# Side-chain preferences of a minibinder against a DUF3841 protein

The site on this DUF3841 domain-containing protein from Anaerobutyricum mixes aromatic side chains with acidic ones. A binder must cover the rings, which shed water readily, while offering partners to carboxylates that are costly to dehydrate.

Target sequence: MRLWTIQPLEVLEIIKQEGEFVCNPNYSDSDFKRAYHWLVKQMDNRGIEHPYGLELPIWAWYKTDWENKKPDLEQEDFSDSRKNLVCIELEINDKDVLLTDFYAWHHVLNDSFLDSSHDEKEWDLQHEWYDALAPEKRQIVKEESWNDIFNITPTQNEWIARGREVQAVFWKITKDMIKGYESVHPCVKSAKA

Starting 63-residue minibinder: SRRRSIILVALLMAALISMARRANGGEPATPEEIEQAERELEGMTDEELREADARAKAAFSVR

Backbone model:
């Protein structure tokens, strides 16, 4: 599948020198550890080969605005990164990738209930029901709800917003996966008149 | 809808605040932090809300 990952420019040099890039930071300490541990477990359960000693996957865009295309690289907000960024186009074997809905993933990251509402009324009802559960039951229901983040099937229901923004997770970038790259050049806002 | 956008962007903002508290991300946002983010977003114009969404998407693009 075709993916686009935005990385520090140094990542290209690492791939050139070492033949591959992996996310191997010292993240043993804590933060979002539960969410990433859960996600890695889902990658394992789906048969994605887990390289020895790796704790964190690499992220890339699969879809933006419903389409398999690169993200808008001229977004002003990239200028705040203070890094030289590159957008790398990748071709990766489907068997090595797990796709997730961008917005839905943030329920896992925030340890929050992922509702299945189709509109605002259903949202209110589901959250009222969830909030009324005993604490032990809430935990079970919450964790079960996260299995739906991998449902990226587009719907015509604007409230659901599934499959519009889709990210991919995988373990490594090898030189042969790279189809091209371009520098990220954010558009700077003009001074107000 | 505007309420759906507020709900989704609040989750992104809560995650960014958690990340800013510690290197490589923070602890999960509490329900109170998510509610606070929702209240802040409720005071925004539709344009400001779209800008907040775009900032969050850019921030979560590099990882």
């Amino acid at each position: 599948m075709r993916l686009w990952t935005i990385q520090p420019l140094e990542v290209l040099e690492i791939i050139k020198q070492e033949g591959e890039f992996v996310c191997n930071p010292n993240y043993s300490d804590s933060d979002f550890k539960r969410a990433y541990h859960w996600l890695v477990k889902q990658m394992d359960n789906r048969g994605i080969e887990h390289p020895y000693g790796l704790e964190l996957p690499i992220w890339a865009w699969y879809k933006t605005d419903w389409e398999n295309k690169k993200p808008d690289l001229e977004q002003e907000d990239f200028s705040d990164s203070r890094k030289n960024l590159v957008c790398i186009e990748l071709e990766i074997n489907d068997k090595d990738v797990l796709l997730t809905d961008f917005y839905a993933w943030h329920h896992v990251l925030n340890d929050s209930f992922l509702d299945s509402s189709h509109d605002e009324k259903e949202w209110d009802l589901q959250h009222e029901w969830y909030d009324a559960l005993a604490p032990e039951k809430r935990q079970i229901v919450k964790e079960e709800s996260w299995n739906d983040i991998f449902n990226i099937t587009p719907t015509q229901n604007e409230w659901i917003a599934r499959g519009r923004e889709v990210q991919a997770v995988f373990w490594k970038i090898t030189k042969d996966m790279i189809k091209g790259y371009e520098s990220v050049h954010p558009c700077v806002k003009s001074a107000k008149a | 809808s505007r309420r759906r956008s507020i709900i989704l962007v609040a989750l992104l903002m809560a995650a960014l605040i958690s990340m800013a508290r510690r290197a490589n991300g923070g602890e999960p946002a509490t329900p109170e932090e998510i509610e606070q983010a929702e209240r802040e977003l409720e005071g925004m114009t539709d344009e400001e809300l779209r800008e907040a969404d775009a900032r969050a998407k850019a921030a979560f693009s590099v990882r």

All structures and binding outcomes here are computed, with no measured affinities behind them. Each candidate is built on, and compared with, the best design so far, called the incumbent. Substitutions are always in the binder.

## 1. Positions 25 and 27

The binder with glycine 25 to lysine and glutamate 27 to aspartate is predicted to be a far weaker hit than the incumbent. A marginal contact with target Asp31 passes from loop position 27 to 25. The pose shifts, and binder Arg3 loses target Glu120 and Trp123. Removing a flexible glycine may distort the loop.

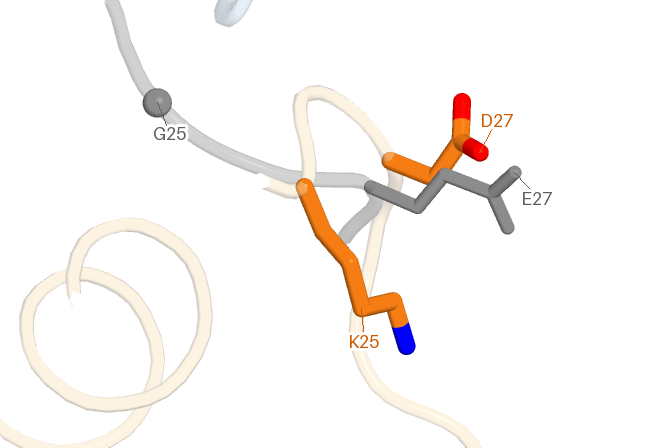
Lys25 and Asp27, with the old binder overlaid on the new pose, appear in orange and the old side chains in gray; target residues, blue in close-ups, are too distant to draw. Here and below, any dashes link polar atoms that lie close in one sampled model; the text goes by what most predictions agree on, which may be fewer bonds.

## 2. Positions 7 and 60

Swap in isoleucine 7 to threonine and phenylalanine 60 to histidine, and predicted binding ends up weaker. Thr7, in helix 1, loses target Trp123. His60, in helix 3, keeps target Phe102 and His106 but loses Leu109 and a backbone hydrogen bond to Gln167. Both residues become more polar, and either could be responsible.

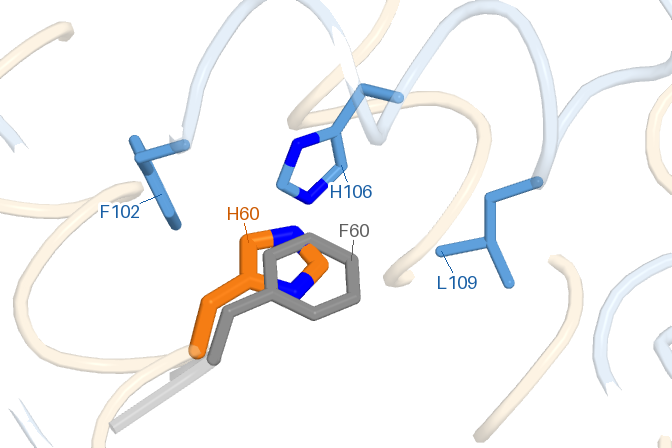
Phenylalanine 60 to histidine, beside target Phe102, His106 and Leu109.

## 3. Position 19

Methionine 19 to asparagine produces predicted binding equivalent to the incumbent's. Both side chains rest against target Phe32, so this helix 1 contact apparently tolerates a polar amide.

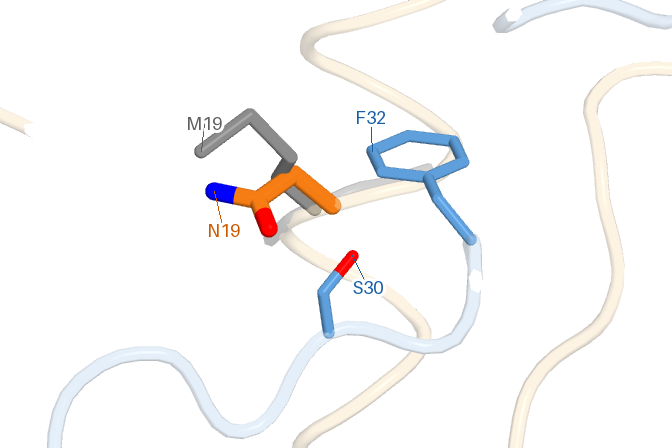
Methionine 19 to asparagine, beside target Ser30 and Phe32.

## 4. Positions 54 and 55

Modelling alanine 54 to asparagine with arginine 55 to asparagine gives essentially unaltered binding. In helix 3, position 54 loses faint contacts with target Gln75 and Asp77, and position 55 now only grazes Asp77. Arg55 has no salt bridge to lose, which may explain the tolerance.

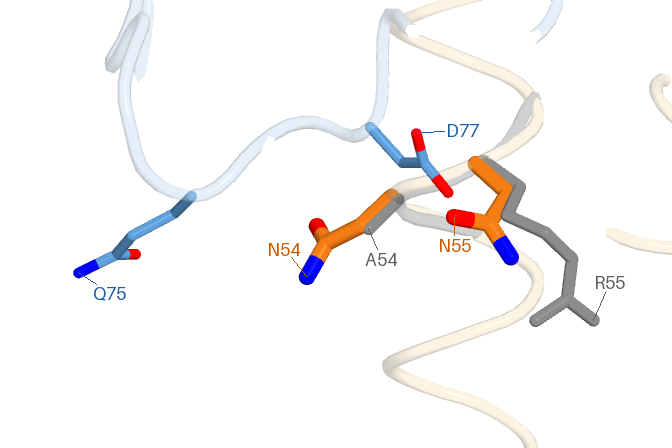
Asparagine substitutions at 54 and 55, beside target Gln75 and Asp77.

## 5. Positions 18 and 19

Should serine 18 to valine and methionine 19 to isoleucine be adopted, the target is expected to be held more weakly. Val18 adds target His106 and Leu109 to its Phe32 contact, but Ile19 loses Phe32. The pose shifts, breaking salt bridges from binder Arg3 and Arg4 to target Asp124 and Asp115. Adjacent beta-branched residues may sit poorly in this helix.

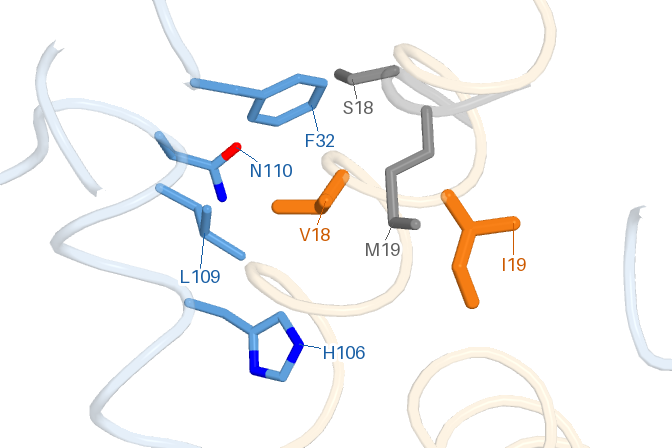
Val18 and Ile19 near target Phe32, His106 and Leu109, with the old binder overlaid on the new pose.

## 6. Position 24

The binder with asparagine 24 to isoleucine is a comparable hit in the prediction. This helix 1 position goes from no stable contact to brushing target Ser30, probably burying too little surface to matter.

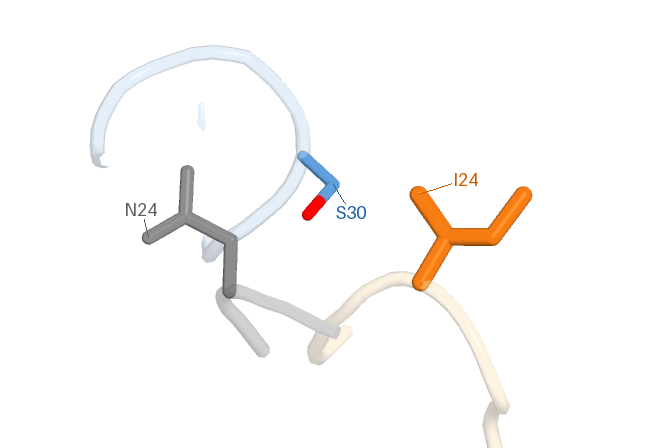
Asparagine 24 to isoleucine near target Ser30, with the old binder overlaid on the new pose.

## 7. Position 54

Swap in alanine 54 to isoleucine, and the candidate is predicted to bind much like the incumbent. Ile54 lies against target Gln75, which alanine only skims, but a polar neighbour presumably offers little hydrophobic reward.

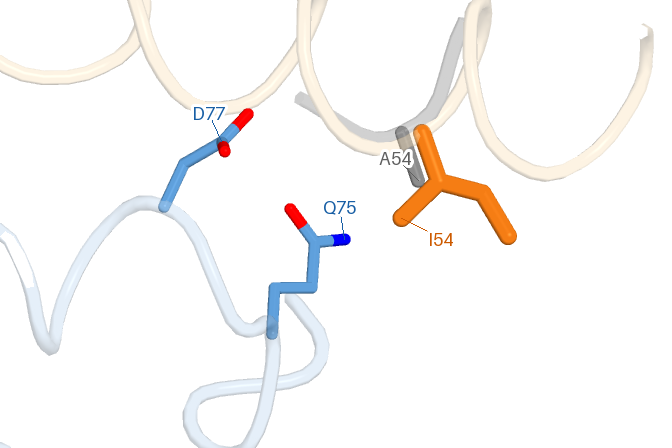
Alanine 54 to isoleucine, beside target Gln75 and Asp77.

## 8. Positions 22 and 60

Arginine 22 to tyrosine with phenylalanine 60 to arginine produces far looser predicted binding. No reliable pose emerges, so the new contacts are unknown. In the incumbent, Arg22 meets target Asp31, and Phe60 lies against target Phe102, His106 and Leu109. Burying a charge there is a plausible cause, although Tyr22 may contribute.

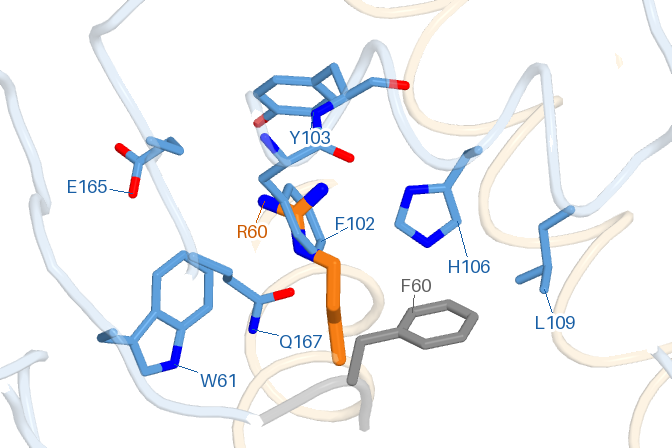
Phenylalanine 60 to arginine, overlaid on the earlier pose, near target Phe102, His106 and Leu109.

## 9. Positions 55 and 63

The model output for arginine 55 to glycine with arginine 63 to isoleucine is roughly unaltered binding. Gly55 retains little contact with target Asp77. Terminal Ile63 gives up packing on target Trp59 and hydrogen bonds to Gln7, Trp59 and Gln167. New contacts, including binder Val62 against target Phe78, may compensate.

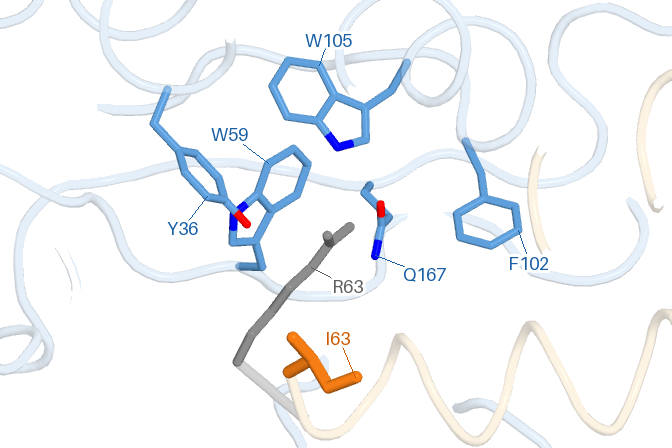
Arginine 63 to isoleucine, near target Trp59, Trp105 and Gln167.

## 10. Positions 22 and 59

Should arginine 22 to glutamine and alanine 59 to arginine be adopted, the target is predicted to be held more tightly. Gln22 exchanges contact with target Asp31 for a hydrogen bond to Ser30. Arg59, in helix 3, just reaches target Asp80, where alanine has no steady partner. Either the hydrogen bond or the charge complementarity could help. Both substitutions enter the incumbent.

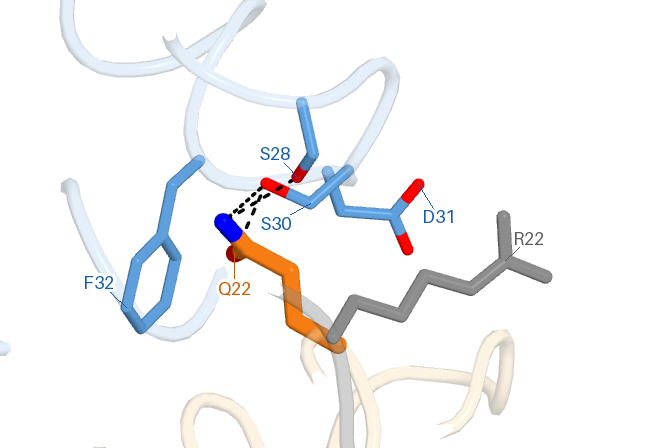
Arginine 22 to glutamine, beside target Ser30, Asp31 and Phe32.

## 11. Positions 3 and 7

The binder with arginine 3 to lysine and isoleucine 7 to arginine is a much weaker predicted hit. Lys3 keeps the salt bridge to target Glu120 but loses Trp159. Arg7 still touches target Trp123 and Trp159, so contacts alone explain little. Its charge may be poorly accommodated where isoleucine offers a nonpolar surface.

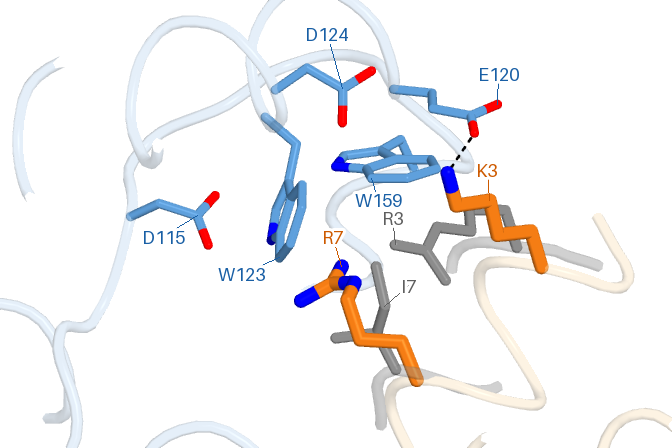
Lys3 and Arg7, beside target Glu120, Trp123 and Trp159.

## 12. Position 11

Swap in leucine 11 to alanine, and the candidate ends up a far weaker binder in the model. The backbone hydrogen bond to target Asn110 survives, but packing against target His107 disappears. This lone substitution suggests that the middle of helix 1 needs leucine's bulk.

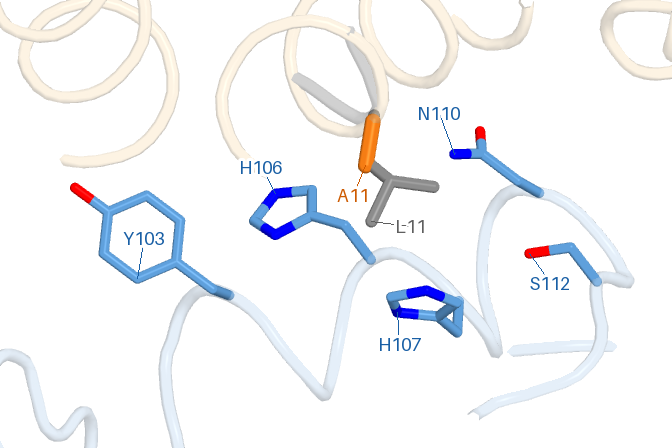
Leucine 11 to alanine, beside target His106, His107 and Asn110.

## 13. Positions 27 and 60

Glutamate 27 to aspartate with phenylalanine 60 to leucine produces tighter predicted binding. Neither acid at 27 steadily touches the target. Leu60 keeps target Phe102 and His106, and binder Arg4 recovers the salt bridge to target Asp115 lost in candidate 10. Leucine may fit better while remaining nonpolar, but its effect is not isolated. Both substitutions are carried forward.

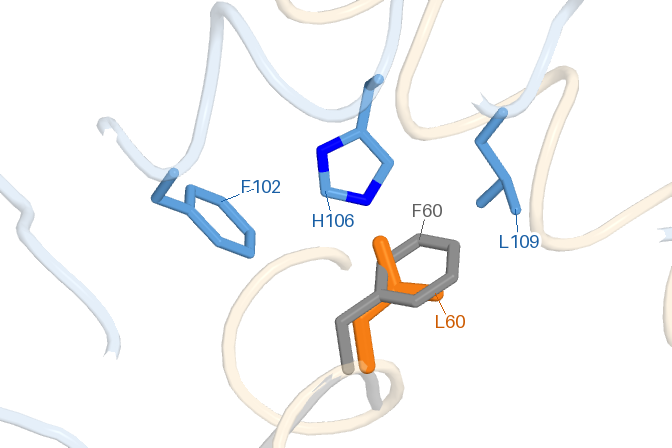
Phenylalanine 60 to leucine, beside target Phe102, His106 and Leu109.

## 14. Position 63

Modelling arginine 63 to glutamine leaves binding about the same. Gln63 still lies against target Trp59 and hydrogen-bonds to it, replacing a backbone bond to target Gln7. As in candidate 9, the terminal positive charge appears dispensable.

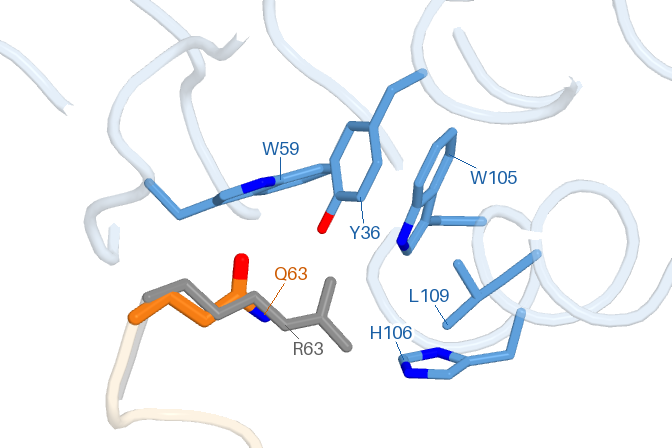
Arginine 63 to glutamine, near target Tyr36, Trp59 and Trp105.

## 15. Position 3

Should arginine 3 to lysine be adopted alone, the target is expected to be held about equally tightly. Lysine preserves the salt bridges to target Glu120 and Asp124 and the packing on Trp123 and Trp159. This points to Arg7 as the liability in candidate 11, although the incumbent has since changed.

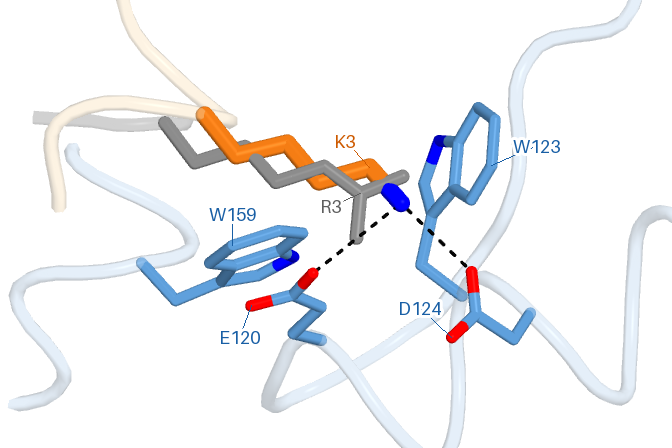
Arginine 3 to lysine, beside target Glu120, Trp123, Asp124 and Trp159.

## 16. Positions 1 and 15

The binder with serine 1 to tyrosine and alanine 15 to isoleucine is a weaker predicted hit. Tyr1 adds target Glu158 to its Trp159 contact. Ile15 presses on target Phe32, His106, Leu109 and Asn110, which alanine only brushes. Added contacts do not explain the decline; crowding beneath helix 1 is one possibility.

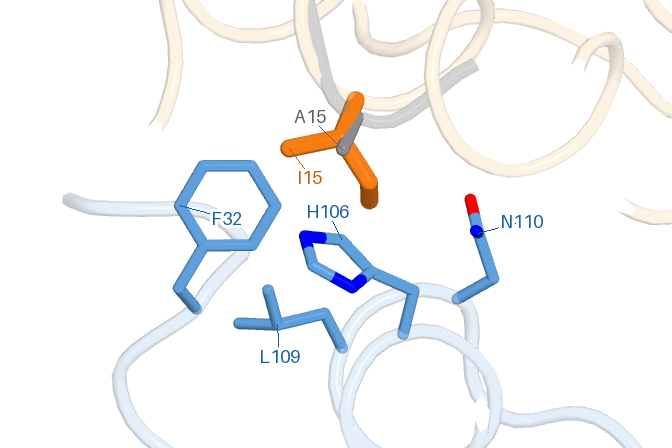
Alanine 15 to isoleucine, beside target Phe32, His106, Leu109 and Asn110.

## 17. Positions 3 and 58

Swap in arginine 3 to histidine and alanine 58 to tyrosine, and predicted binding ends up far weaker. His3, probably neutral, hydrogen-bonds to target Glu120 but loses both salt bridges and Trp159. Tyr58, in helix 3, keeps target Phe78 and trades Asp77 for Gln75. Lost charge, added bulk or both could be responsible.

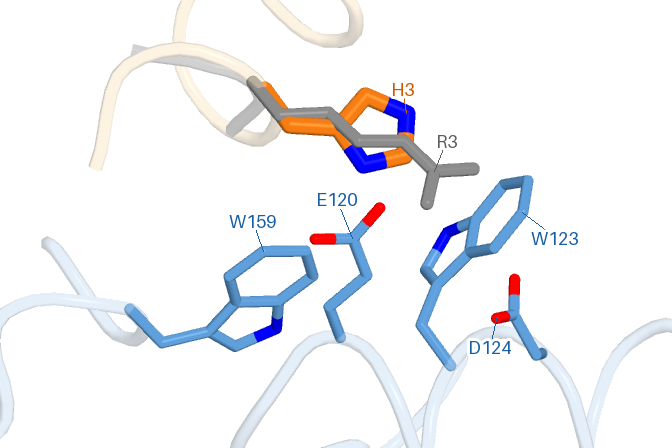
Arginine 3 to histidine, beside target Glu120, Trp123, Asp124 and Trp159.

## 18. Position 8

Leucine 8 to glutamine produces tighter predicted binding than the incumbent. Both side chains lie against target Tyr103, and an amide may better suit a partly exposed spot on helix 1. Binder Leu11 also gains target His106, and binder Arg59 forms a salt bridge with target Asp77, so the benefit may be indirect. The substitution is retained.

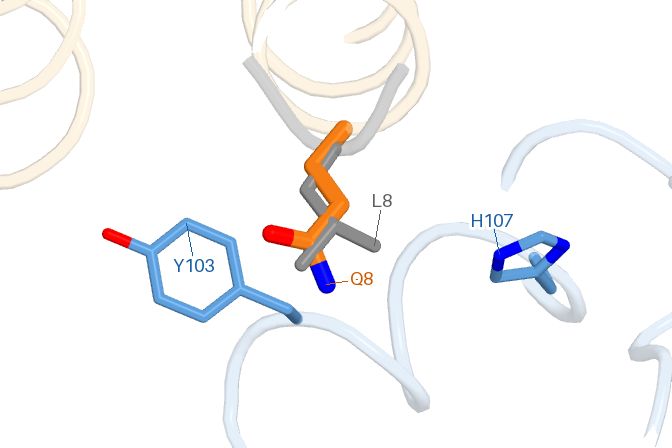
Leucine 8 to glutamine, beside target Tyr103 and His107.

## What the predictions favor

Candidate 18 is the best design, with a confidently modelled interface and far better predicted binding than the start. It carries Gln8, Gln22, Asp27, Arg59 and Leu60.

Final sequence: SRRRSIIQVALLMAALISMARQANGGDPATPEEIEQAERELEGMTDEELREADARAKARLSVR

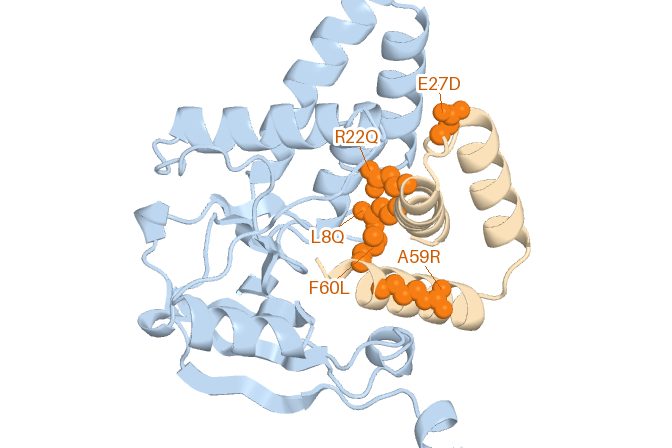
The final complex, with the target pale blue, the binder pale orange and the substituted side chains as orange spheres.

The predictions favor a nonpolar centre: binder Leu11 against target His106 and His107, Leu60 against target Phe102 and His106, and Ile7 against target Trp123. Binder Leu12, never varied, also covers this central patch. Around it they favor positive charges, with arginine or lysine at binder position 3 facing target Glu120 and Asp124. Binder Arg4, Lys57 and Arg59 pair with target Asp115, Glu165 and Asp77/Asp80 respectively, though their separate contributions are untested. Glutamine suits binder position 8 and plausibly 22, while 24, 54, 55 and 63 tolerate the replacements tried.

The clearest change to avoid is shortening Leu11. Paired substitutions also argue, less directly, against polar or charged residues at 7 and 60, loss of charge at 3, bulk at 15 and 58, beta-branching at both 18 and 19, and replacement of Gly25.